Interviewer: The starting design is a 67-residue minibinder against a MarR-family DNA-binding transcriptional regulator from Actinomycetota.

Target: MGTSEERELVGQWRELMTCYNKVACDLDRELQDQHGLGLSEFEALDRLIESGQEKLRMHELAEGMYLSQSAFSRTVARLERAGLVGRSMCMDDRRAMFVKPTDDGRARHAEARDTHRKVLGHHLG

Starting design: PPAFLEGITEEELAEAVPALVLGLAKAGAREAIREVRRVYRRYRRTGRQSHAEVMAQALAIYRRVLQ

How does it sit?

Designer: Every structure and binding outcome here is computed rather than measured. The binder's first helix lies across target Trp13, Leu16, Tyr20 and Tyr66. Its second meets the target around Glu63 and Tyr66, while its third rests against the target helix from Leu9 to Leu16. Each step mutates the template, meaning the best design so far.

Interviewer: Binder Phe4 touches target Leu9 and Val10, and binder Arg41 sits near the like-charged target Arg47. Would Phe4Tyr with Arg41Tyr hold the target more firmly?

Designer: No, less firmly by prediction, with no reliable placement. A hydroxyl may suit that greasy patch poorly, but either mutation could be responsible.

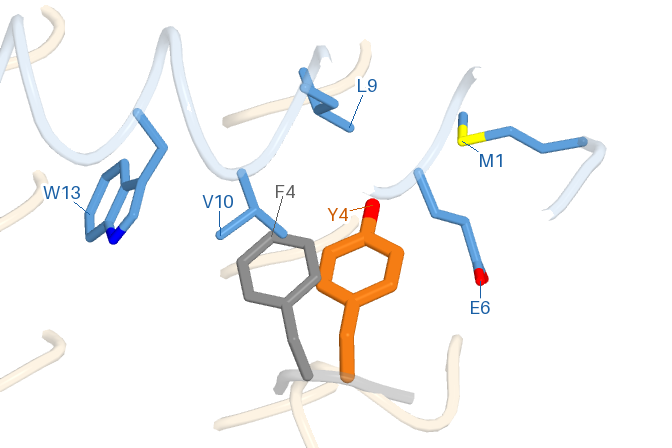
Phe4Tyr, with the old side chain gray, the new one orange, and target residues including Leu9, Val10 and Trp13 blue. These views use one predicted model apiece and draw its polar contacts as dashes; the text follows the consensus of the predictions, so the two can differ.

Interviewer: Val21, in the binder's first helix, grazes target Tyr66. Is Val21Pro favourable or unfavourable?

Designer: Strongly unfavourable in the prediction, and the binder's position becomes uncertain. Proline lacks the backbone hydrogen a helix needs, so it may distort this one.

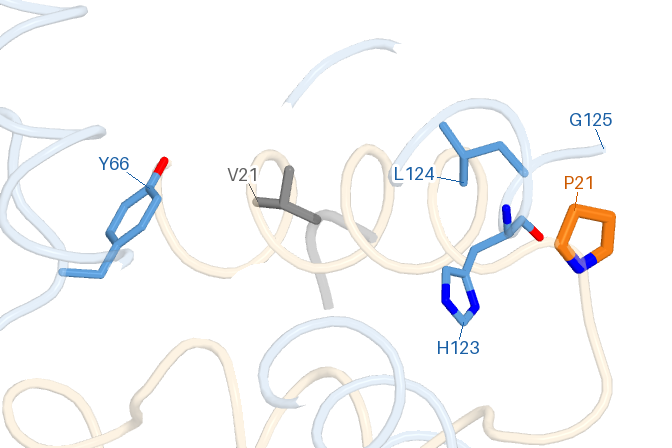
Val21Pro overlaid on the template's pose, with target Tyr66, His123 and Leu124.

Interviewer: Binder Ala14 touches target Leu67, and binder Leu20 touches target Leu16. What is the effect of Ala14His with Leu20Ala?

Designer: Predicted binding suffers greatly, and no dependable complex emerges. Histidine may crowd the target loop, or alanine may remove useful packing.

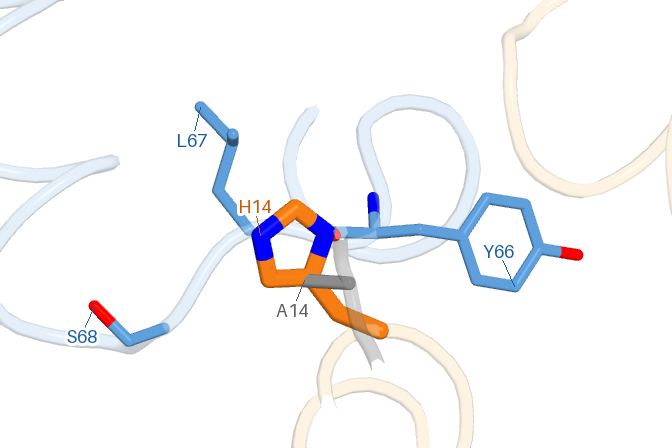
Ala14His beside target Tyr66, Leu67 and Ser68.

Interviewer: Binder Glu10 meets target Ser68 and hydrogen-bonds to Gln69's backbone, while binder Leu59 rests on target Trp13. Is Glu10Leu with Leu59Arg better or worse?

Designer: Far worse, as modelled, with no settled fit. Leucine cannot make that hydrogen bond, and arginine brings charge into a hydrophobic contact; either could matter.

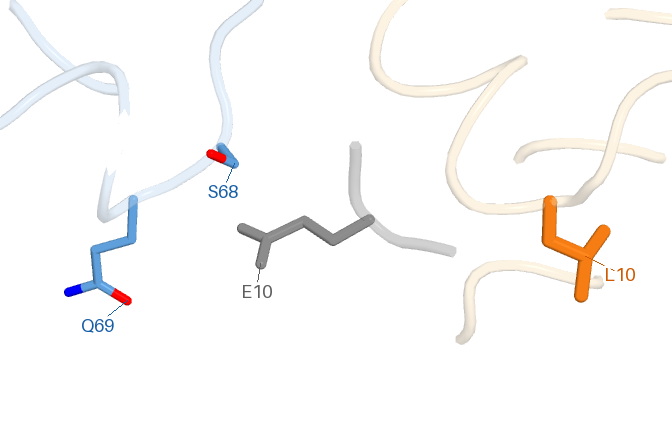
Glu10Leu overlaid on the template's pose, with target Ser68 and Gln69.

Interviewer: Binder Lys26 touches target Leu124. Binder Arg44 lies against target Glu63 and hydrogen-bonds to the backbones of Ala62, Met65 and Leu67. Would Lys26Phe with Arg44Tyr grip more firmly?

Designer: No, the predicted grip is weaker. The phenylalanine reaches target Cys19, His123 and Leu124, and the tyrosine meets target Ala62, Glu63 and Gln69. Hydrogen bonds appear elsewhere, but perhaps cannot make up for those arginine offers the target's backbone.

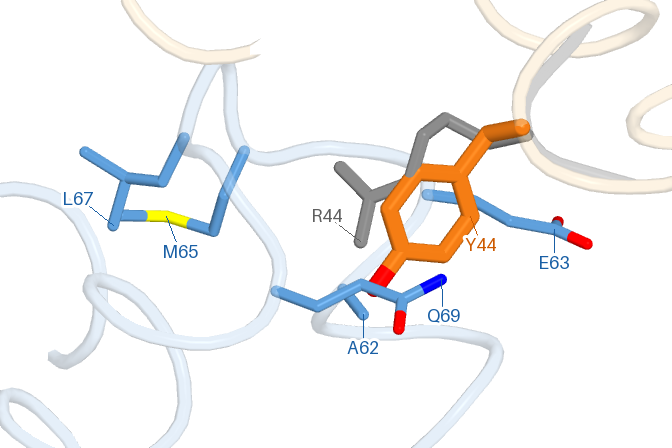
Arg44Tyr among target Ala62, Glu63, Met65, Leu67 and Gln69.

Interviewer: Binder Ala19 contacts target Met17 and Tyr20, binder Arg45 contacts target Glu63, and binder Tyr62 contacts target Leu16. Are Ala19Leu, Arg45Tyr and Tyr62Ile together favourable or unfavourable?

Designer: Very unfavourable by prediction, leaving no trustworthy arrangement. Leucine may not fit where alanine does, though the other mutations cloud that reading.

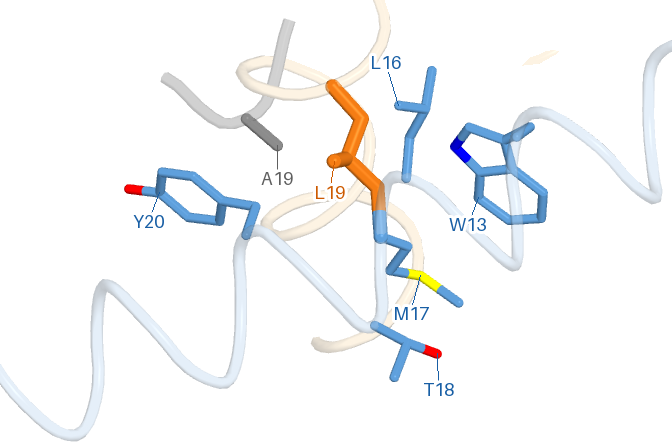
Ala19Leu with target Trp13, Leu16, Met17 and Tyr20.

Interviewer: Glu15, in the binder's first helix, brushes target Met17 and Tyr20. How would you characterise Glu15Arg?

Designer: Favourable: predicted binding improves, and this becomes the template. Arginine only skims target Met17, Tyr20 and Asn21, while binder Phe4 gains target Trp13 and binder Ala19 loses target Met17. The contacts explain little, though positive charge may suit this acidic target.

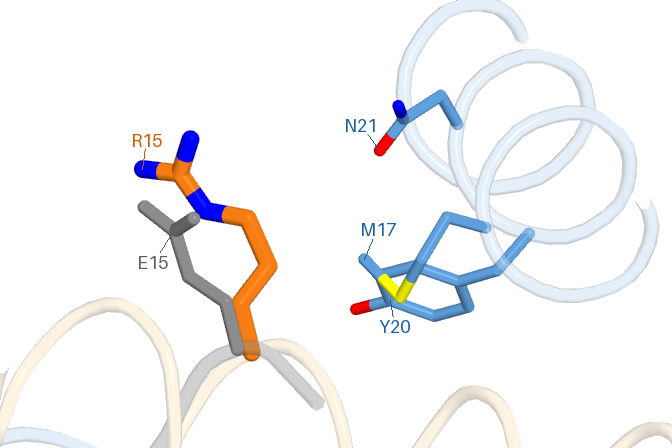
Glu15Arg near target Met17, Tyr20 and Asn21.

Interviewer: Binder Phe4 now covers target Leu9, Val10 and Trp13, and binder Ala19 meets target Tyr20. Binder Arg63 touches target Leu9 and hydrogen-bonds to Gln12. Do Phe4Ile, Ala19Phe and Arg63Asn leave binding better or worse?

Designer: Far worse in the prediction, with no credible placement. Enlarging Ala19 is again a suspect, but so is losing the Phe4 ring or the Arg63 hydrogen bond.

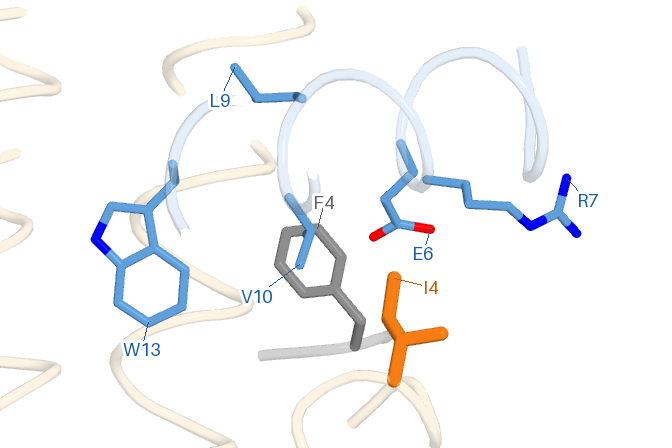
Phe4Ile with target Leu9, Val10 and Trp13.

Interviewer: Binder Leu22 sits against target Tyr20, Val23 and Leu124, and binder Arg37 hydrogen-bonds to target Tyr66. Would Leu22Phe with Arg37Gln hold more firmly?

Designer: Yes, more firmly as computed, and both carry forward. The ring adds target Cys19, Leu120 and His123, while glutamine gives up the hydrogen bond and binder Lys26 eases off target Leu124. Broader packing might help, but this step cannot assign the credit.

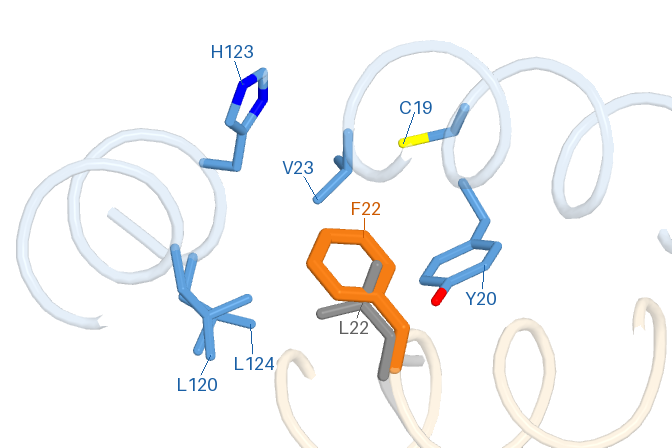
Leu22Phe among target Cys19, Tyr20, Val23, Leu120, His123 and Leu124.

Interviewer: Binder Glu11 skims target Ser68, Ser70 and Arg74, while binder Leu20 and Tyr40 rest on target Leu16 and Tyr66 respectively. Are Glu11Ser, Leu20Ile and Tyr40Met favourable or unfavourable?

Designer: Strongly unfavourable, as modelled, and the fit is unresolved. Losing the contact between the two tyrosines is one plausible cause.

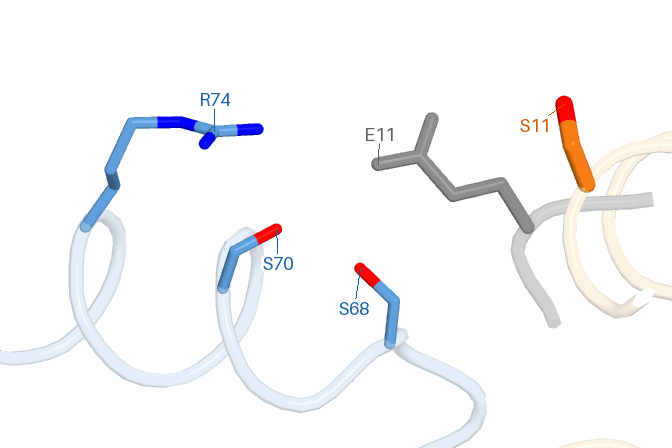
Glu11Ser overlaid on the template's pose, with target Ser68, Ser70 and Arg74.

Interviewer: Binder Lys26 now only brushes target Cys19, His123 and Leu124. What does Lys26Asn do?

Designer: Predicted binding suffers. Asparagine grazes only target Leu124, and binder Phe22 loses target His123, although binder Gln37 gains a hydrogen bond to target Tyr66. Lysine's longer chain probably covers this hydrophobic edge better.

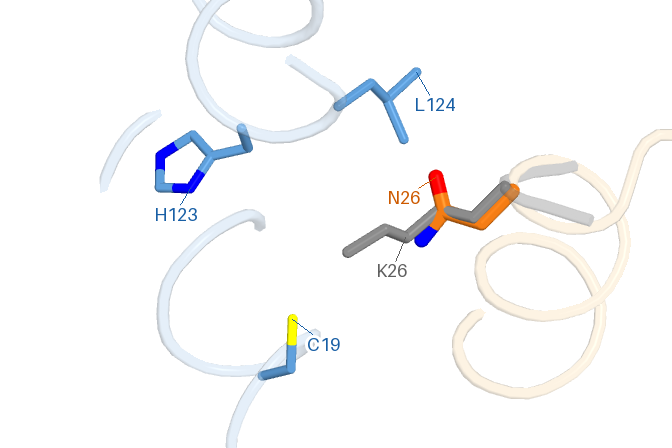
Lys26Asn near target Cys19, His123 and Leu124.

Interviewer: Binder Ala14 still touches target Leu67. Is Ala14Asn better or worse than the template?

Designer: Better by prediction, so it is kept. Asparagine contacts target Tyr66 as well as Leu67, binder Tyr40 hydrogen-bonds to target Met65's backbone, and binder Lys26 regains target Leu124. These gains may outweigh binder Glu10 losing its backbone bond and binder Leu20 loosening from target Leu16.

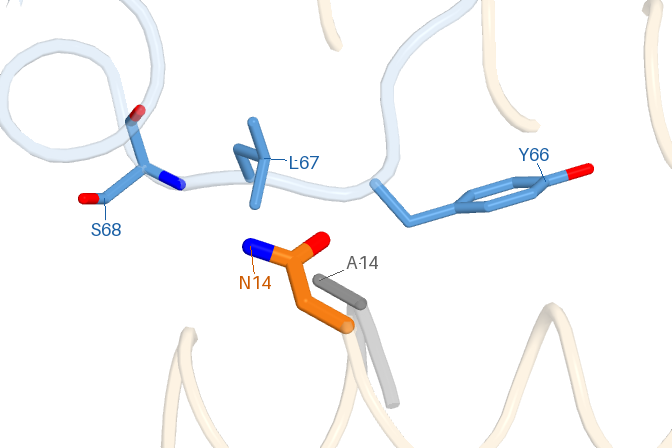
Ala14Asn beside target Tyr66, Leu67 and Ser68.

Interviewer: Binder Ala16 meets target Trp13 and Met17, and binder Lys26 meets target Leu124. Binder Tyr40 has that backbone bond and lies against target Met65 and Tyr66. Would Ala16Leu, Lys26Ala and Tyr40Ser hold more firmly?

Designer: No, far less firmly in the prediction. Leucine keeps the same partners, alanine hardly reaches target Leu124, and serine still touches target Tyr66 but loses Met65. Shortening the two long side chains may be costly, though leucine's bulk could contribute.

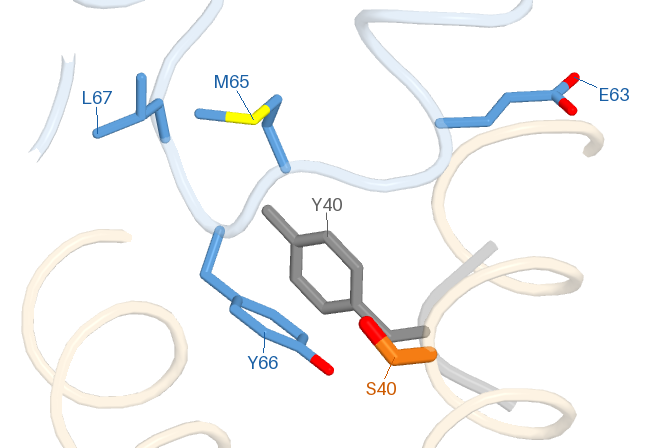
Tyr40Ser with target Glu63, Met65, Tyr66 and Leu67.

Interviewer: Binder Phe22 spans target Cys19, Tyr20, Val23, Leu120, His123 and Leu124. Is Phe22Leu favourable or unfavourable?

Designer: Neither; it is predicted to be about neutral, so the template stays. Leucine keeps target Tyr20, Val23 and Leu124, while binder Ala19 and Leu20 settle onto target Leu16 and binder Arg15 hydrogen-bonds to target Asn21. The ring's extra reach appears dispensable.

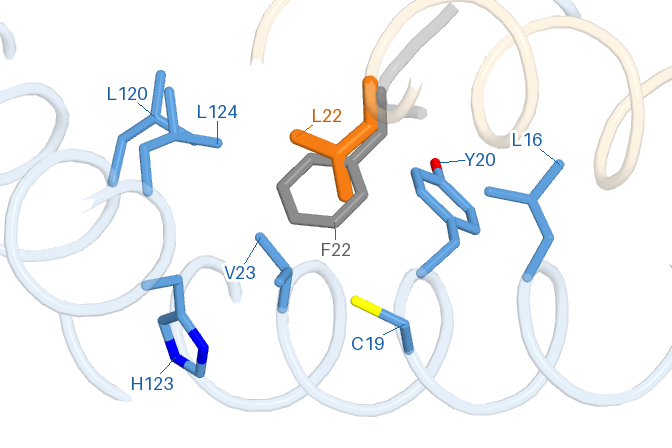
Phe22Leu with target Leu16, Tyr20, Val23 and Leu124.

Interviewer: Binder Glu10 rests on target Ser68. How would you characterise Glu10Asp?

Designer: Unfavourable: computed binding weakens. Aspartate scarcely reaches that serine, and binder Arg44 loses its bond to target Ala62, among other losses. The charge is unchanged, so length probably matters.

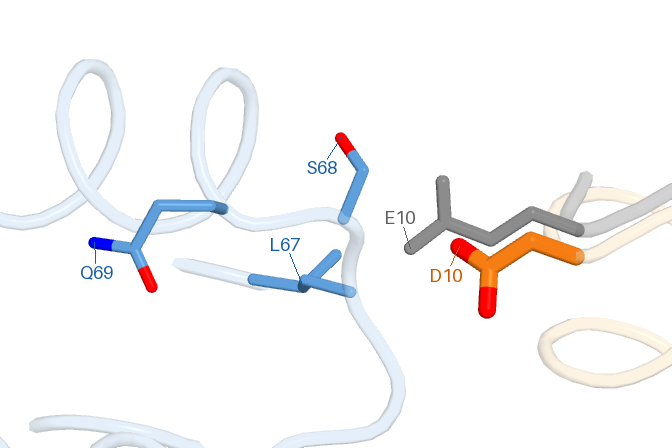
Glu10Asp near target Leu67, Ser68 and Gln69.

Interviewer: Binder Phe22 covers its patch around target Val23, and binder Gly23 grazes target Leu16. Binder Arg41 touches target Glu63, close to target Arg47. Are Phe22Leu, Gly23Ala and Arg41Gln better or worse?

Designer: Neither; predicted binding is about equal, and none is kept. Leucine covers less, alanine still only grazes target Leu16, and glutamine keeps target Glu63 without the like-charge pairing. That repulsion may be minor, or the effects may cancel.

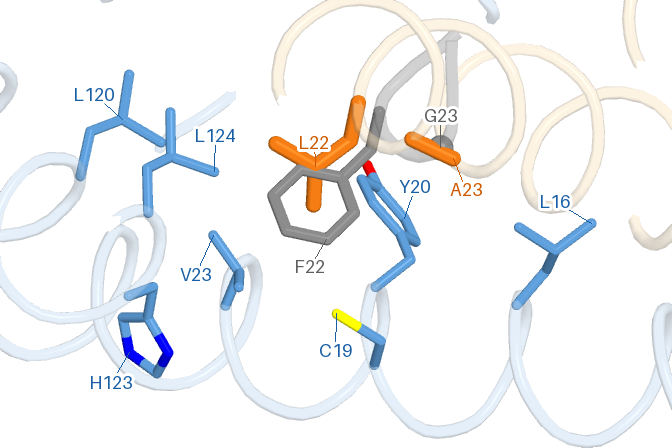
Phe22Leu and Gly23Ala with target Leu16, Tyr20, Val23 and Leu124.

Interviewer: Binder Asn14 contacts target Tyr66 and Leu67, binder Leu20 brushes target Trp13 and Leu16, and binder Phe22 sits as before. Would Asn14Ala, Leu20Val and Phe22Leu grip more firmly?

Designer: Yes, by prediction, and all three enter the template. Alanine touches target Leu67, valine skims target Leu16, and leucine meets target Cys19, Tyr20 and Val23. Binder Glu10 regains its bond to target Gln69, while binder Pro2 and Ala19 pick up target Leu9 and Leu16 respectively. Together, the smaller side chains may let the helix seat better.

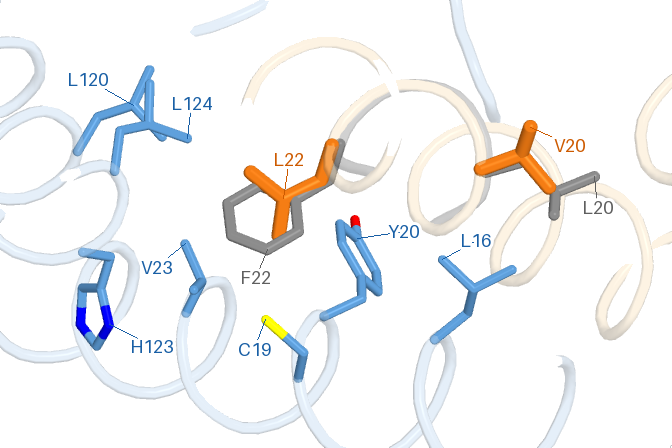
Phe22Leu and Leu20Val with target Leu16, Cys19, Tyr20 and Val23.

Interviewer: Ile8, in the binder's opening loop, grazes target Trp13, and binder Ala16 rests on that same ring. Binder Tyr43, in the second helix, has no consistent target contact. Are Ile8Met, Ala16Gly and Tyr43Trp favourable or unfavourable?

Designer: Favourable as modelled, and all carry forward. Methionine lies against target Trp13, glycine only skims Trp13 and Met17, and the new tryptophan finds no lasting target partner. Binder Arg15 also hydrogen-bonds to target Asn21. Flexible methionine may fit around the target's ring while glycine makes room, but no mutation is isolated.

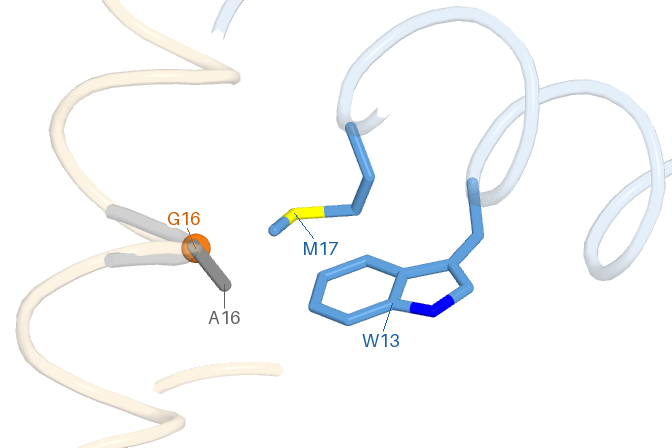
Ala16Gly beside target Trp13 and Met17.

Interviewer: Binder Val21 still lightly contacts target Tyr66. What is the effect of Val21Phe?

Designer: Predicted binding suffers badly, with no reliable complex. So faint a contact doesn't explain it; perhaps the ring disrupts the binder's own packing.

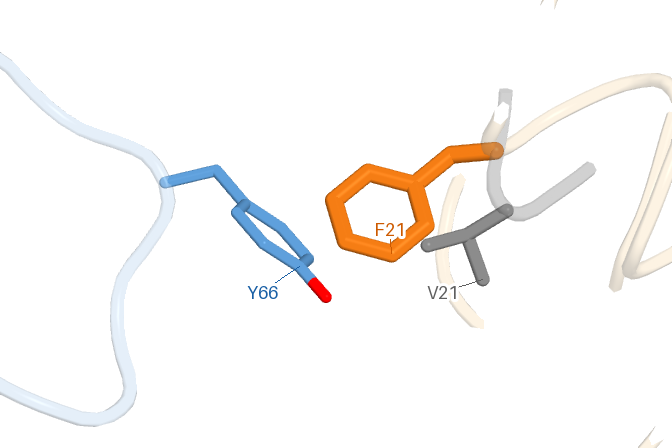
Val21Phe overlaid on the template's pose, with target Tyr66.

Interviewer: Which design is best overall?

Designer: The template carrying Ile8Met, Glu15Arg, Ala16Gly, Leu20Val, Arg37Gln and Tyr43Trp, with Ala14 and Leu22 back as they begin. Its predicted binding is far better than the start's, and its interface is modelled with confidence.

Final design: PPAFLEGMTEEELARGVPAVVLGLAKAGAREAIREVQRVYRRWRRTGRQSHAEVMAQALAIYRRVLQ

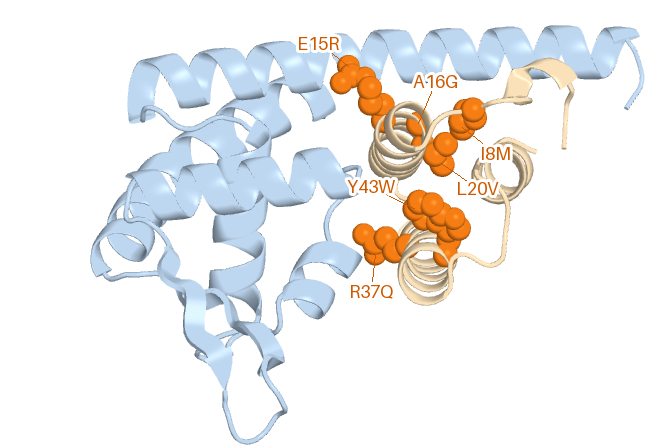
The final complex, with the target pale blue, the binder pale orange, and side chains that differ from the start as orange spheres.

Interviewer: What does this target want from a binder?

Designer: The predictions favour hydrophobic cover for target Leu9, Trp13 and Leu16, supplied by binder Phe4, Met8, Met55, Leu59 and Tyr62. In the binder's first helix they favour compact residues at 16, 19 and 20, arginine over glutamate at 15, and either leucine or phenylalanine at 22.

Around the target's Tyr66 loop, they favour side chains long enough to hydrogen-bond to its backbone, namely binder Glu10, Tyr40 and Arg44, with alanine or asparagine at 14.

They disfavour proline or phenylalanine at binder position 21 and shortening Glu10 or Lys26. Bulk at binder position 19, charge at 59, and replacing Phe4, Tyr40 or Arg44 also look risky, though that evidence comes only from combined mutations.